# Side-chain edits in a minibinder against Acinetobacter 5-formyltetrahydrofolate cyclo-ligase

Target, 5-formyltetrahydrofolate cyclo-ligase from Acinetobacter: MQTVQRKLLRKQRKNISHKVQQYTEHHICIKIARSAIFKKSKHIGLYLHAFGEVRTHLLIMQCFKHKKFVYLPQVCNMNQQLHWVKVTPQQYLQKRFYRHRLGMYEPRQRGRSIHILDLVITPLLACDSVGTRVGMGGGFYDRTLVSAPYRPYRLGIAHTFQYITNPIFKQIWDQPIHALFTATKAYYF

Starting minibinder, 65 residues: MSETEILIEALGDLPEEIKEEVRKKLEKFTPEQLKIANLLYELYKKNGDKLTEDEKQAFIFFILN

Predicted structure:
């Protein structure tokens, strides 16, 4: 994906109103909670939203309500991959997370490898009609997912405009996703 | 006042049909689910004396879904 297209998508995402964010979060959460993959998954990785990303608060609370184990991402500086820290409802609701120098918040407990997860909820900048995922350019999800080709299930969530109907030119490091949920539609690849 | 009625009162002015649906759902909560509901309420309450509209909608969503 070209640099100009990435810049436009970042601007669009940051300009999403609070009301549209709430609408999007609500409808995506309902779709995920009703999905077969959510119902059968026990160990679920989710992100803490930033930079105009789809909000995950309602979904994290649904995970707790349905006795799922919730894992939040932690940057492992040694290998530039994501580790996954299990959090309790109390830890999440007390919001005792620490800002990484890259601007996202993370727990400080020792993280686990992605292989413990059944389902990972991923943020993205764009996703095309064949499941190509384009991230913010840090490569953390791509480096983490490449080591885990069979599990967890990769579910992207995004605003409706982030689904690109024409195929995106794929970089060699871009890792595909299995599904994309937006406010209006669930896409399976 | 019961825990359930305290939580319903915190939601403020809702249609009675919605309050009754919330009450029915809360009555079916496990002890663990009710504990999580109370933690969520306590978090929201610490930000003020009343829940904001956003907090009420998130709380209702958690209970009903």
């Amino acid at each position: 994906m070209q640099t100009v297209q990435r810049k436009l998508l970042r601007k669009q995402r940051k300009n999403i109103s609070h009301k549209v964010q709430q609408y999007t979060e609500h409808h995506i959460c309902i779709k995920i909670a009703r999905s077969a993959i959510f119902k059968k998954s026990k160990h679920i990785g989710l992100y803490l939203h930033a930079f105009g990303e789809v909000r995950t608060h309602l979904l994290i609370m649904q995970c707790f309500k349905h006795k799922k184990f919730v894992y939040l991402p932690q940057v492992c500086n040694m290998n530039q991959q994501l580790h996954w820290v299990k959090v309790t409802p109390q830890q999440y609701l007390q919001k005792r997370f620490y800002r990484h120098r890259l601007g996202m918040y993370e727990p400080r407990q020792r993280g686990r490898s992605i292989h413990i997860l059944d389902l990972v909820i991923t943020p993205l900048l764009a996703c095309d009609s064949v499941g190509t995922r384009v991230g913010m350019g840090g490569g953390f999800y791509d480096r983490t997912l490449v080591s885990a080709p069979y599990r967890p299930y990769r579910l992207g969530i995004a605003h409706t405009f982030q689904y690109i109907t024409n195929p995106i030119f794929k970089q060699i490091w871009d890792q595909p996703i299995h599904a994309l949920f937006t406010a209006t539609k669930a896409y399976y690849f | 006042m019961s825990e359930t009625e305290i939580l319903i009162e915190a939601l403020g002015d809702l249609p009675e049909e919605i309050k009754e649906e919330v009450r029915k759902k809360l009555e079916k909560f496990t002890p663990e689910q009710l504990k999580i509901a109370n933690l969520l309420y306590e978090l929201y309450k610490k930000n003020g004396d009343k829940l904001t509209e956003d907090e009420k909608q998130a709380f209702i969503f958690f209970i009903l879904n």

The site was a helical surface of the target, with His18, Gln22, His26, Cys29 and Ile30 in one stretch, His57 to His66 in another, and Pro89 to Gln94 in a third. The binder met it mainly through its third and fourth helices. All structures and binding effects below were computed estimates and would need confirmation by experiment.

Each step edited the parent sequence, meaning the best design so far. Edited residues always belong to the binder.

(1) With Leu40 changed to Ala and Phe61 to Ser, the binder was predicted to bind about as strongly, and the parent sequence was kept. Leu40, in helix 3, had rested on target Met61, while Phe61, in helix 4, had lain against target His26, Cys29, Ile30, Leu58 and Gln62. Alanine made no steady contact, and serine only grazed the target. The pose shifted, costing hydrogen bonds to target His18 and His57 but bringing binder Ile36 onto target Met61 and Lys65, and binder Leu43 onto target Leu58. This repacking may have offset the losses.

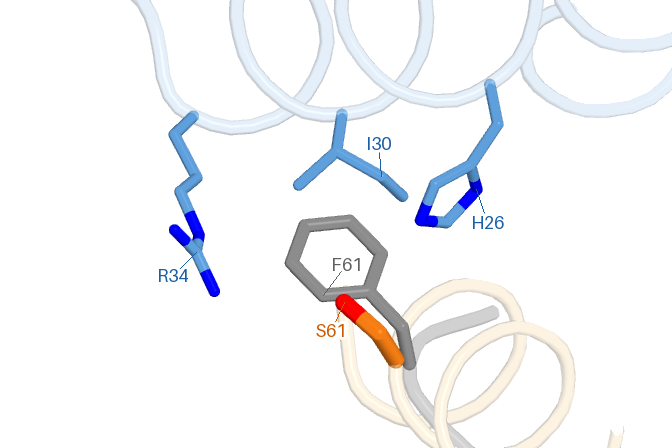
Phe61 to Ser near target His26, Ile30 and Arg34, with the old binder laid onto the new pose (old side chain gray, new orange, target residues blue). Throughout, dashed lines are the polar contacts of just the one model drawn; the description keeps to bonds found in a majority of the models.

(2) Benchmarked against the parent sequence, the variant with Leu39 to Met and Phe62 to Asp ranked far lower for predicted binding, and could not be placed reliably. Leu39, in helix 3, had touched target Gln90. Phe62, in helix 4, had covered target Met61 and Lys65, a largely hydrocarbon surface probably ill suited to a short, charged side chain.

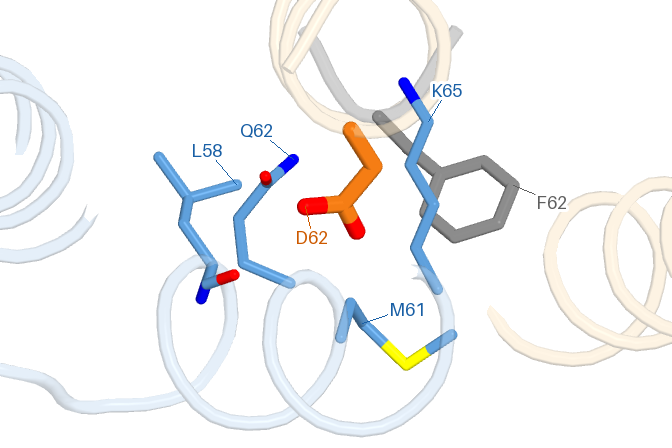
Phe62 to Asp, laid onto the earlier pose, beside target Met61 and Lys65.

(3) Phe61 to His with Ile63 to Met amounted to a large predicted downgrade and left the binding geometry uncertain. Histidine offered a smaller, more polar ring to a partly hydrophobic patch. Ile63, in helix 4, had bonded to target Lys65 through its backbone, which methionine could in principle also do.

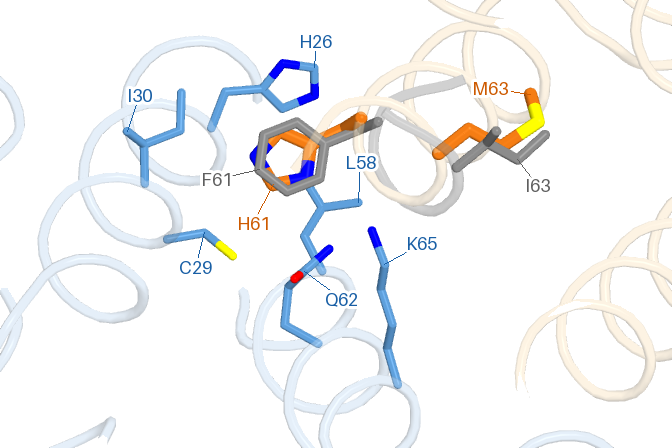
Phe61 to His and Ile63 to Met, with target Cys29, Leu58 and Lys65.

(4) When Phe61 was changed to Tyr and Phe62 to Leu, predicted binding was far weaker, and no dependable pose emerged. Tyrosine added a hydroxyl to the ring that had met target Cys29 and Leu58, and leucine removed the ring over target Met61. Either change in shape could have spoiled the fit.

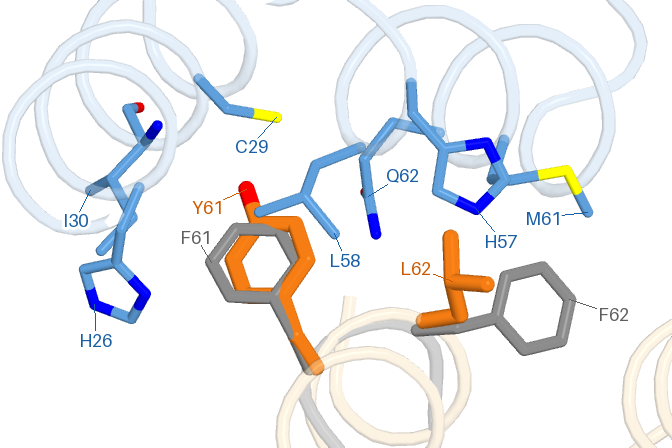
Phe61 to Tyr and Phe62 to Leu, laid onto the earlier pose, near target Leu58 and Met61.

(5) The variant with Gln33 to Glu and Phe61 to Leu ranked far below the parent sequence in predicted binding, with its placement unresolved. Gln33, in helix 3, had hydrogen-bonded to the backbone of target Lys65, and glutamate lacks its amide donor. Leucine kept position 61 hydrophobic but gave up the flat aromatic face.

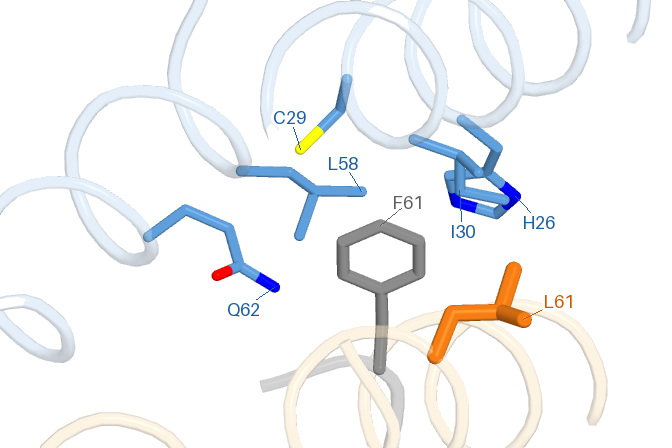
Phe61 to Leu among target His26, Cys29, Ile30 and Leu58.

(6) Leu43 to Ile with Asp49 to Gly was a predicted upgrade, and the variant became the parent sequence. Leu43, in helix 3, had only brushed target Leu93 and Lys95, whereas isoleucine settled against Leu93, a plausible hydrophobic gain. Loop position 49 made no steady contact before or after, although glycine may have eased the turn.

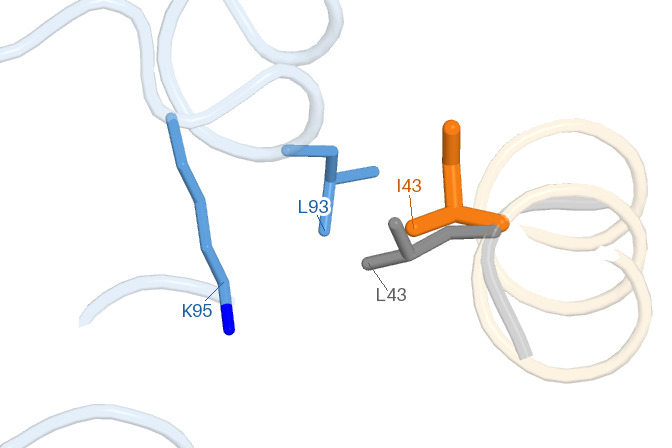
Leu43 to Ile beside target Leu93 and Lys95.

(7) Edited by Leu14 to Val and Gln57 to Asp, the binder was expected to bind about as strongly, so neither edit was retained. Loop position 14 stayed clear of the target. In helix 4, Asp57 formed hydrogen bonds to target Gln22 and His26 that glutamine had not. However, binder Asp54 lost its bond to target Gln22, so the gain was partly an exchange.

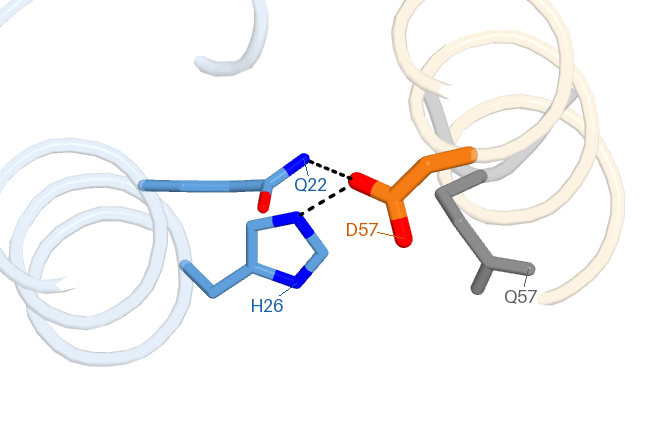
Gln57 to Asp with target Gln22 and His26.

(8) Against the parent sequence, Glu27 to Lys with Gln57 to Asp ranked about equally for predicted binding and was set aside. Position 27, in helix 2, had no lasting target contact with either charge. Asp57 again bonded to target Gln22 and His26, at the expense of the bond between binder Asp54 and target Gln22.

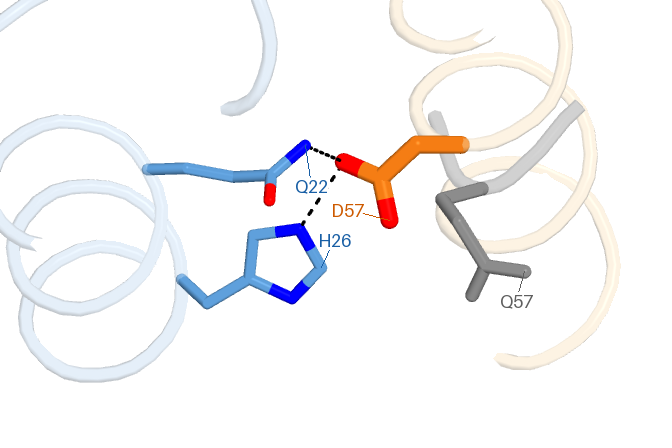
Gln57 to Asp facing target Gln22 and His26.

(9) Leu39 to Ile with Phe61 to His was a large downgrade in modelled binding. Ile39 reached target Pro89 and Leu93 as well as Gln90. His61 kept target Cys29, Leu58 and Gln62 but lost His26 and Ile30, and binder Leu40 came away from target Met61. The wider reach at position 39 apparently could not make up for these losses.

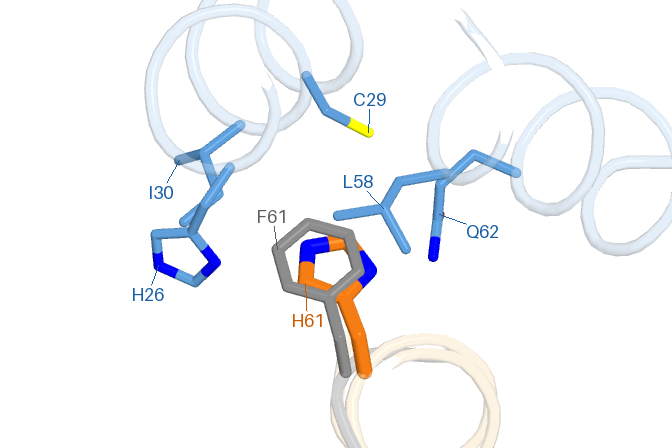
Phe61 to His among target His26, Cys29, Ile30, Leu58 and Gln62.

(10) With Thr52 changed to Ser and Asn65 to His, predicted binding was about as strong, and the parent sequence stood. Loop position 52 did not engage the target. At the binder's C-terminus, histidine leaned on target Ile30, where asparagine had only skimmed the surface. Such a peripheral contact seemed to add little.

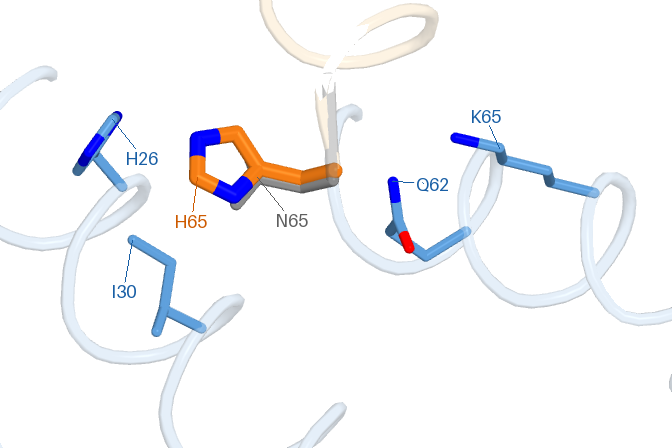
Asn65 to His near target Ile30, Gln62 and Lys65.

(11) Relative to the parent sequence, Phe29 to Pro with Phe62 to Tyr ranked far lower for predicted binding and yielded no trustworthy pose. Both phenylalanines had lain against target Lys65. Proline removed one ring and constrained the binder's loop, while tyrosine added a hydroxyl that the surface may not have accommodated.

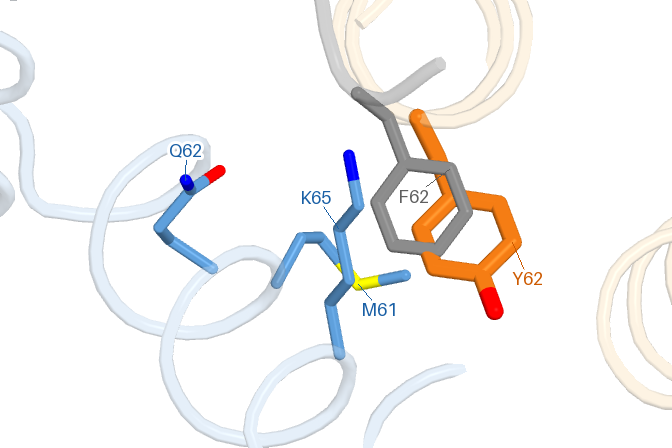
Phe62 to Tyr beside target Met61, Gln62 and Lys65.

(12) Ile36 to Trp with Phe62 to Trp was a severe predicted downgrade, without a well-defined complex. Ile36, in helix 3, had fitted against target Phe64 and Pro89, close to where binder Phe62 met target Met61. Two bulky indole rings may have crowded this region.

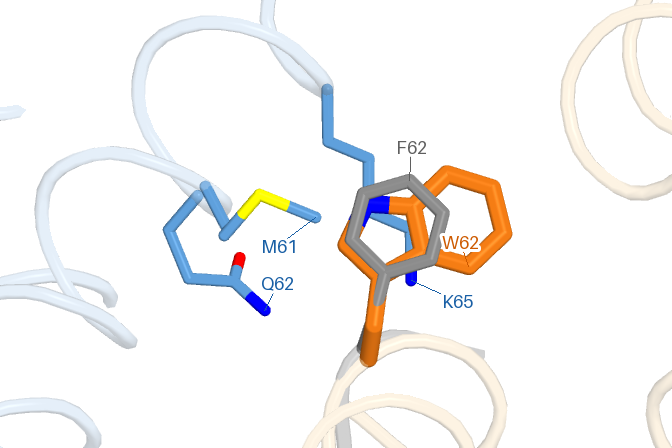
Phe62 to Trp beside target Met61, Gln62 and Lys65.

(13) Once Gln33 was changed to Asp and Asp54 to Ser, the binder was predicted to bind far less strongly. Asp33 traded the hydrogen bond to the backbone of target Lys65 for a salt bridge with target Lys67. Ser54, in helix 4, kept the bond to target Gln22 but lost His18. Binder Ile36 and Leu40 also left target Phe64 and Met61, suggesting that helix 3 had been unseated.

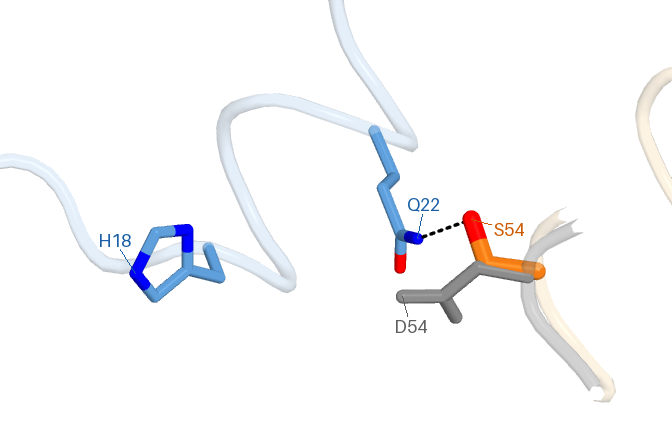
Asp54 to Ser with target His18 and Gln22.

(14) The variant with Ala58 to His and Phe61 to Tyr ranked lower than the parent sequence for predicted binding. In helix 4, His58 pressed on target His57 and Leu58, where alanine had scarcely reached Leu58. Tyr61 kept most of phenylalanine's partners but lost target Ile30. The added bulk at either position may have disturbed the fit.

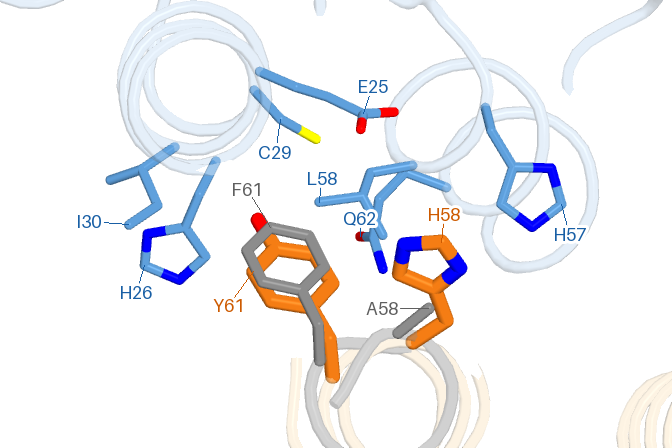
Ala58 to His and Phe61 to Tyr, with target His26, Ile30, His57 and Leu58.

(15) Leu40 to Met with Gln57 to Asp was an upgrade in predicted binding, and both edits were carried forward. Methionine touched target Met61 and Leu93, as leucine had in the parent sequence, and Asp57 made the same exchange of hydrogen bonds as before. Since Asp57 had appeared neutral in steps 7 and 8, a closer fit by the flexible methionine was a reasonable inference, although it was not tested alone.

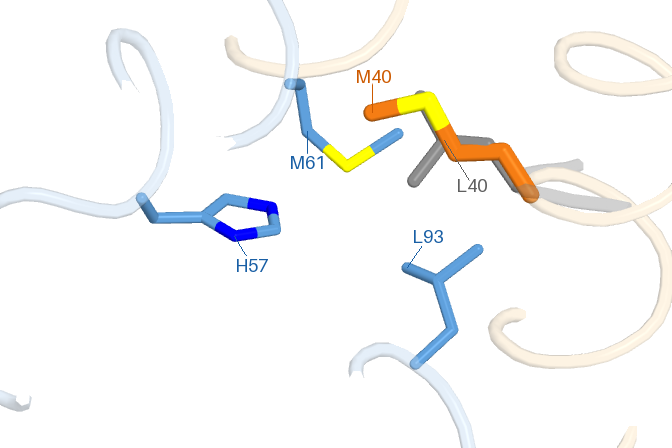
Leu40 to Met near target His57, Met61 and Leu93.

(16) With Asp57 changed to Ser and Phe62 to Asp, binding was expected to be far weaker, and the binder's position was indeterminate. Serine removed the carboxylate that had bonded to target Gln22 and His26. As in step 2, aspartate replaced the ring over target Met61 and Lys65, making it the likelier cause.

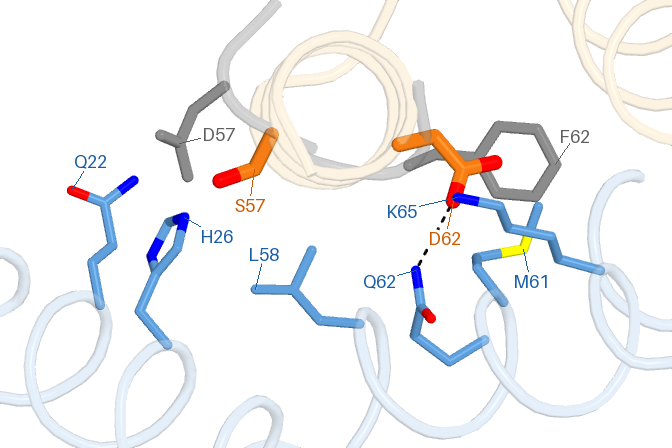
Asp57 to Ser and Phe62 to Asp, with target Gln22, His26, Met61 and Lys65.

(17) Benchmarked against the parent sequence, the variant with Thr4 to Ile and Phe59 to Leu ranked higher for predicted binding and was adopted. Neither position 4, in helix 1, nor position 59, in helix 4, touched the target steadily before or after. The contacts did not explain the gain, which may have come from packing within the binder.

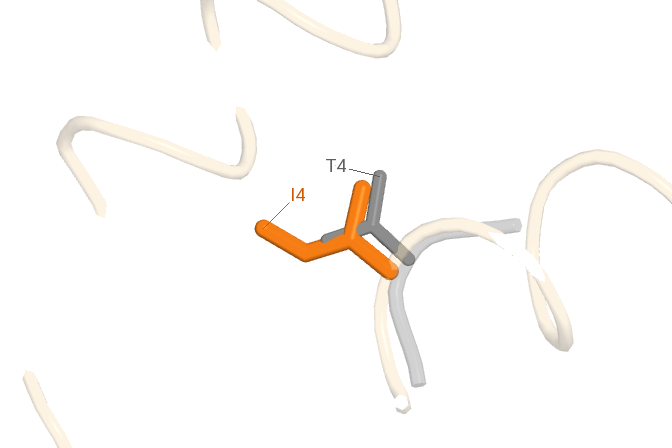
Thr4 to Ile, with no target residue close enough to be drawn.

The best design combined Thr4 to Ile, Leu40 to Met, Leu43 to Ile, Asp49 to Gly, Gln57 to Asp and Phe59 to Leu. Its interface was modelled with confidence, and its predicted binding was far better than that of the starting design.

Final sequence: MSEIEILIEALGDLPEEIKEEVRKKLEKFTPEQLKIANLMYEIYKKNGGKLTEDEKDALIFFILN

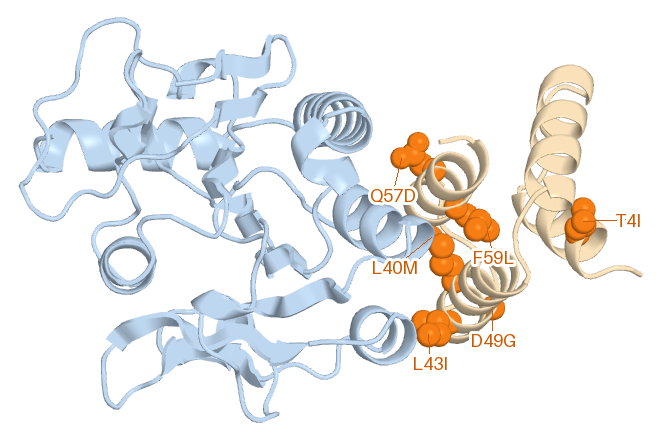
The final complex, with the target pale blue, the binder pale orange and side chains that differ from the start as orange spheres.

The predictions favored a hydrophobic center, with binder Phe61 against target His26, Cys29, Ile30, Leu58 and Gln62, and binder Phe62 over target Met61 and Lys65. Along helix 3 they favored aliphatic or methionine side chains: Ile36 against target Phe64 and Pro89, and Leu39, Met40 and Ile43 around target Leu93. Polar contacts framed this center. Binder Gln33 bonded to the backbone of target Lys65, Tyr44 to target His57, Asp54 to target His18, and Asp57 to target Gln22 and His26.

The predictions disfavored replacing binder Phe62, even with another aromatic residue, and placing an acid at position 33. They also disfavored His, Tyr or Leu at position 61, where only serine was tolerated, alongside Ala40 and in a shifted pose. Because all edits came in pairs, these preferences remained inferences, firmest at position 62, where every replacement coincided with a large predicted loss.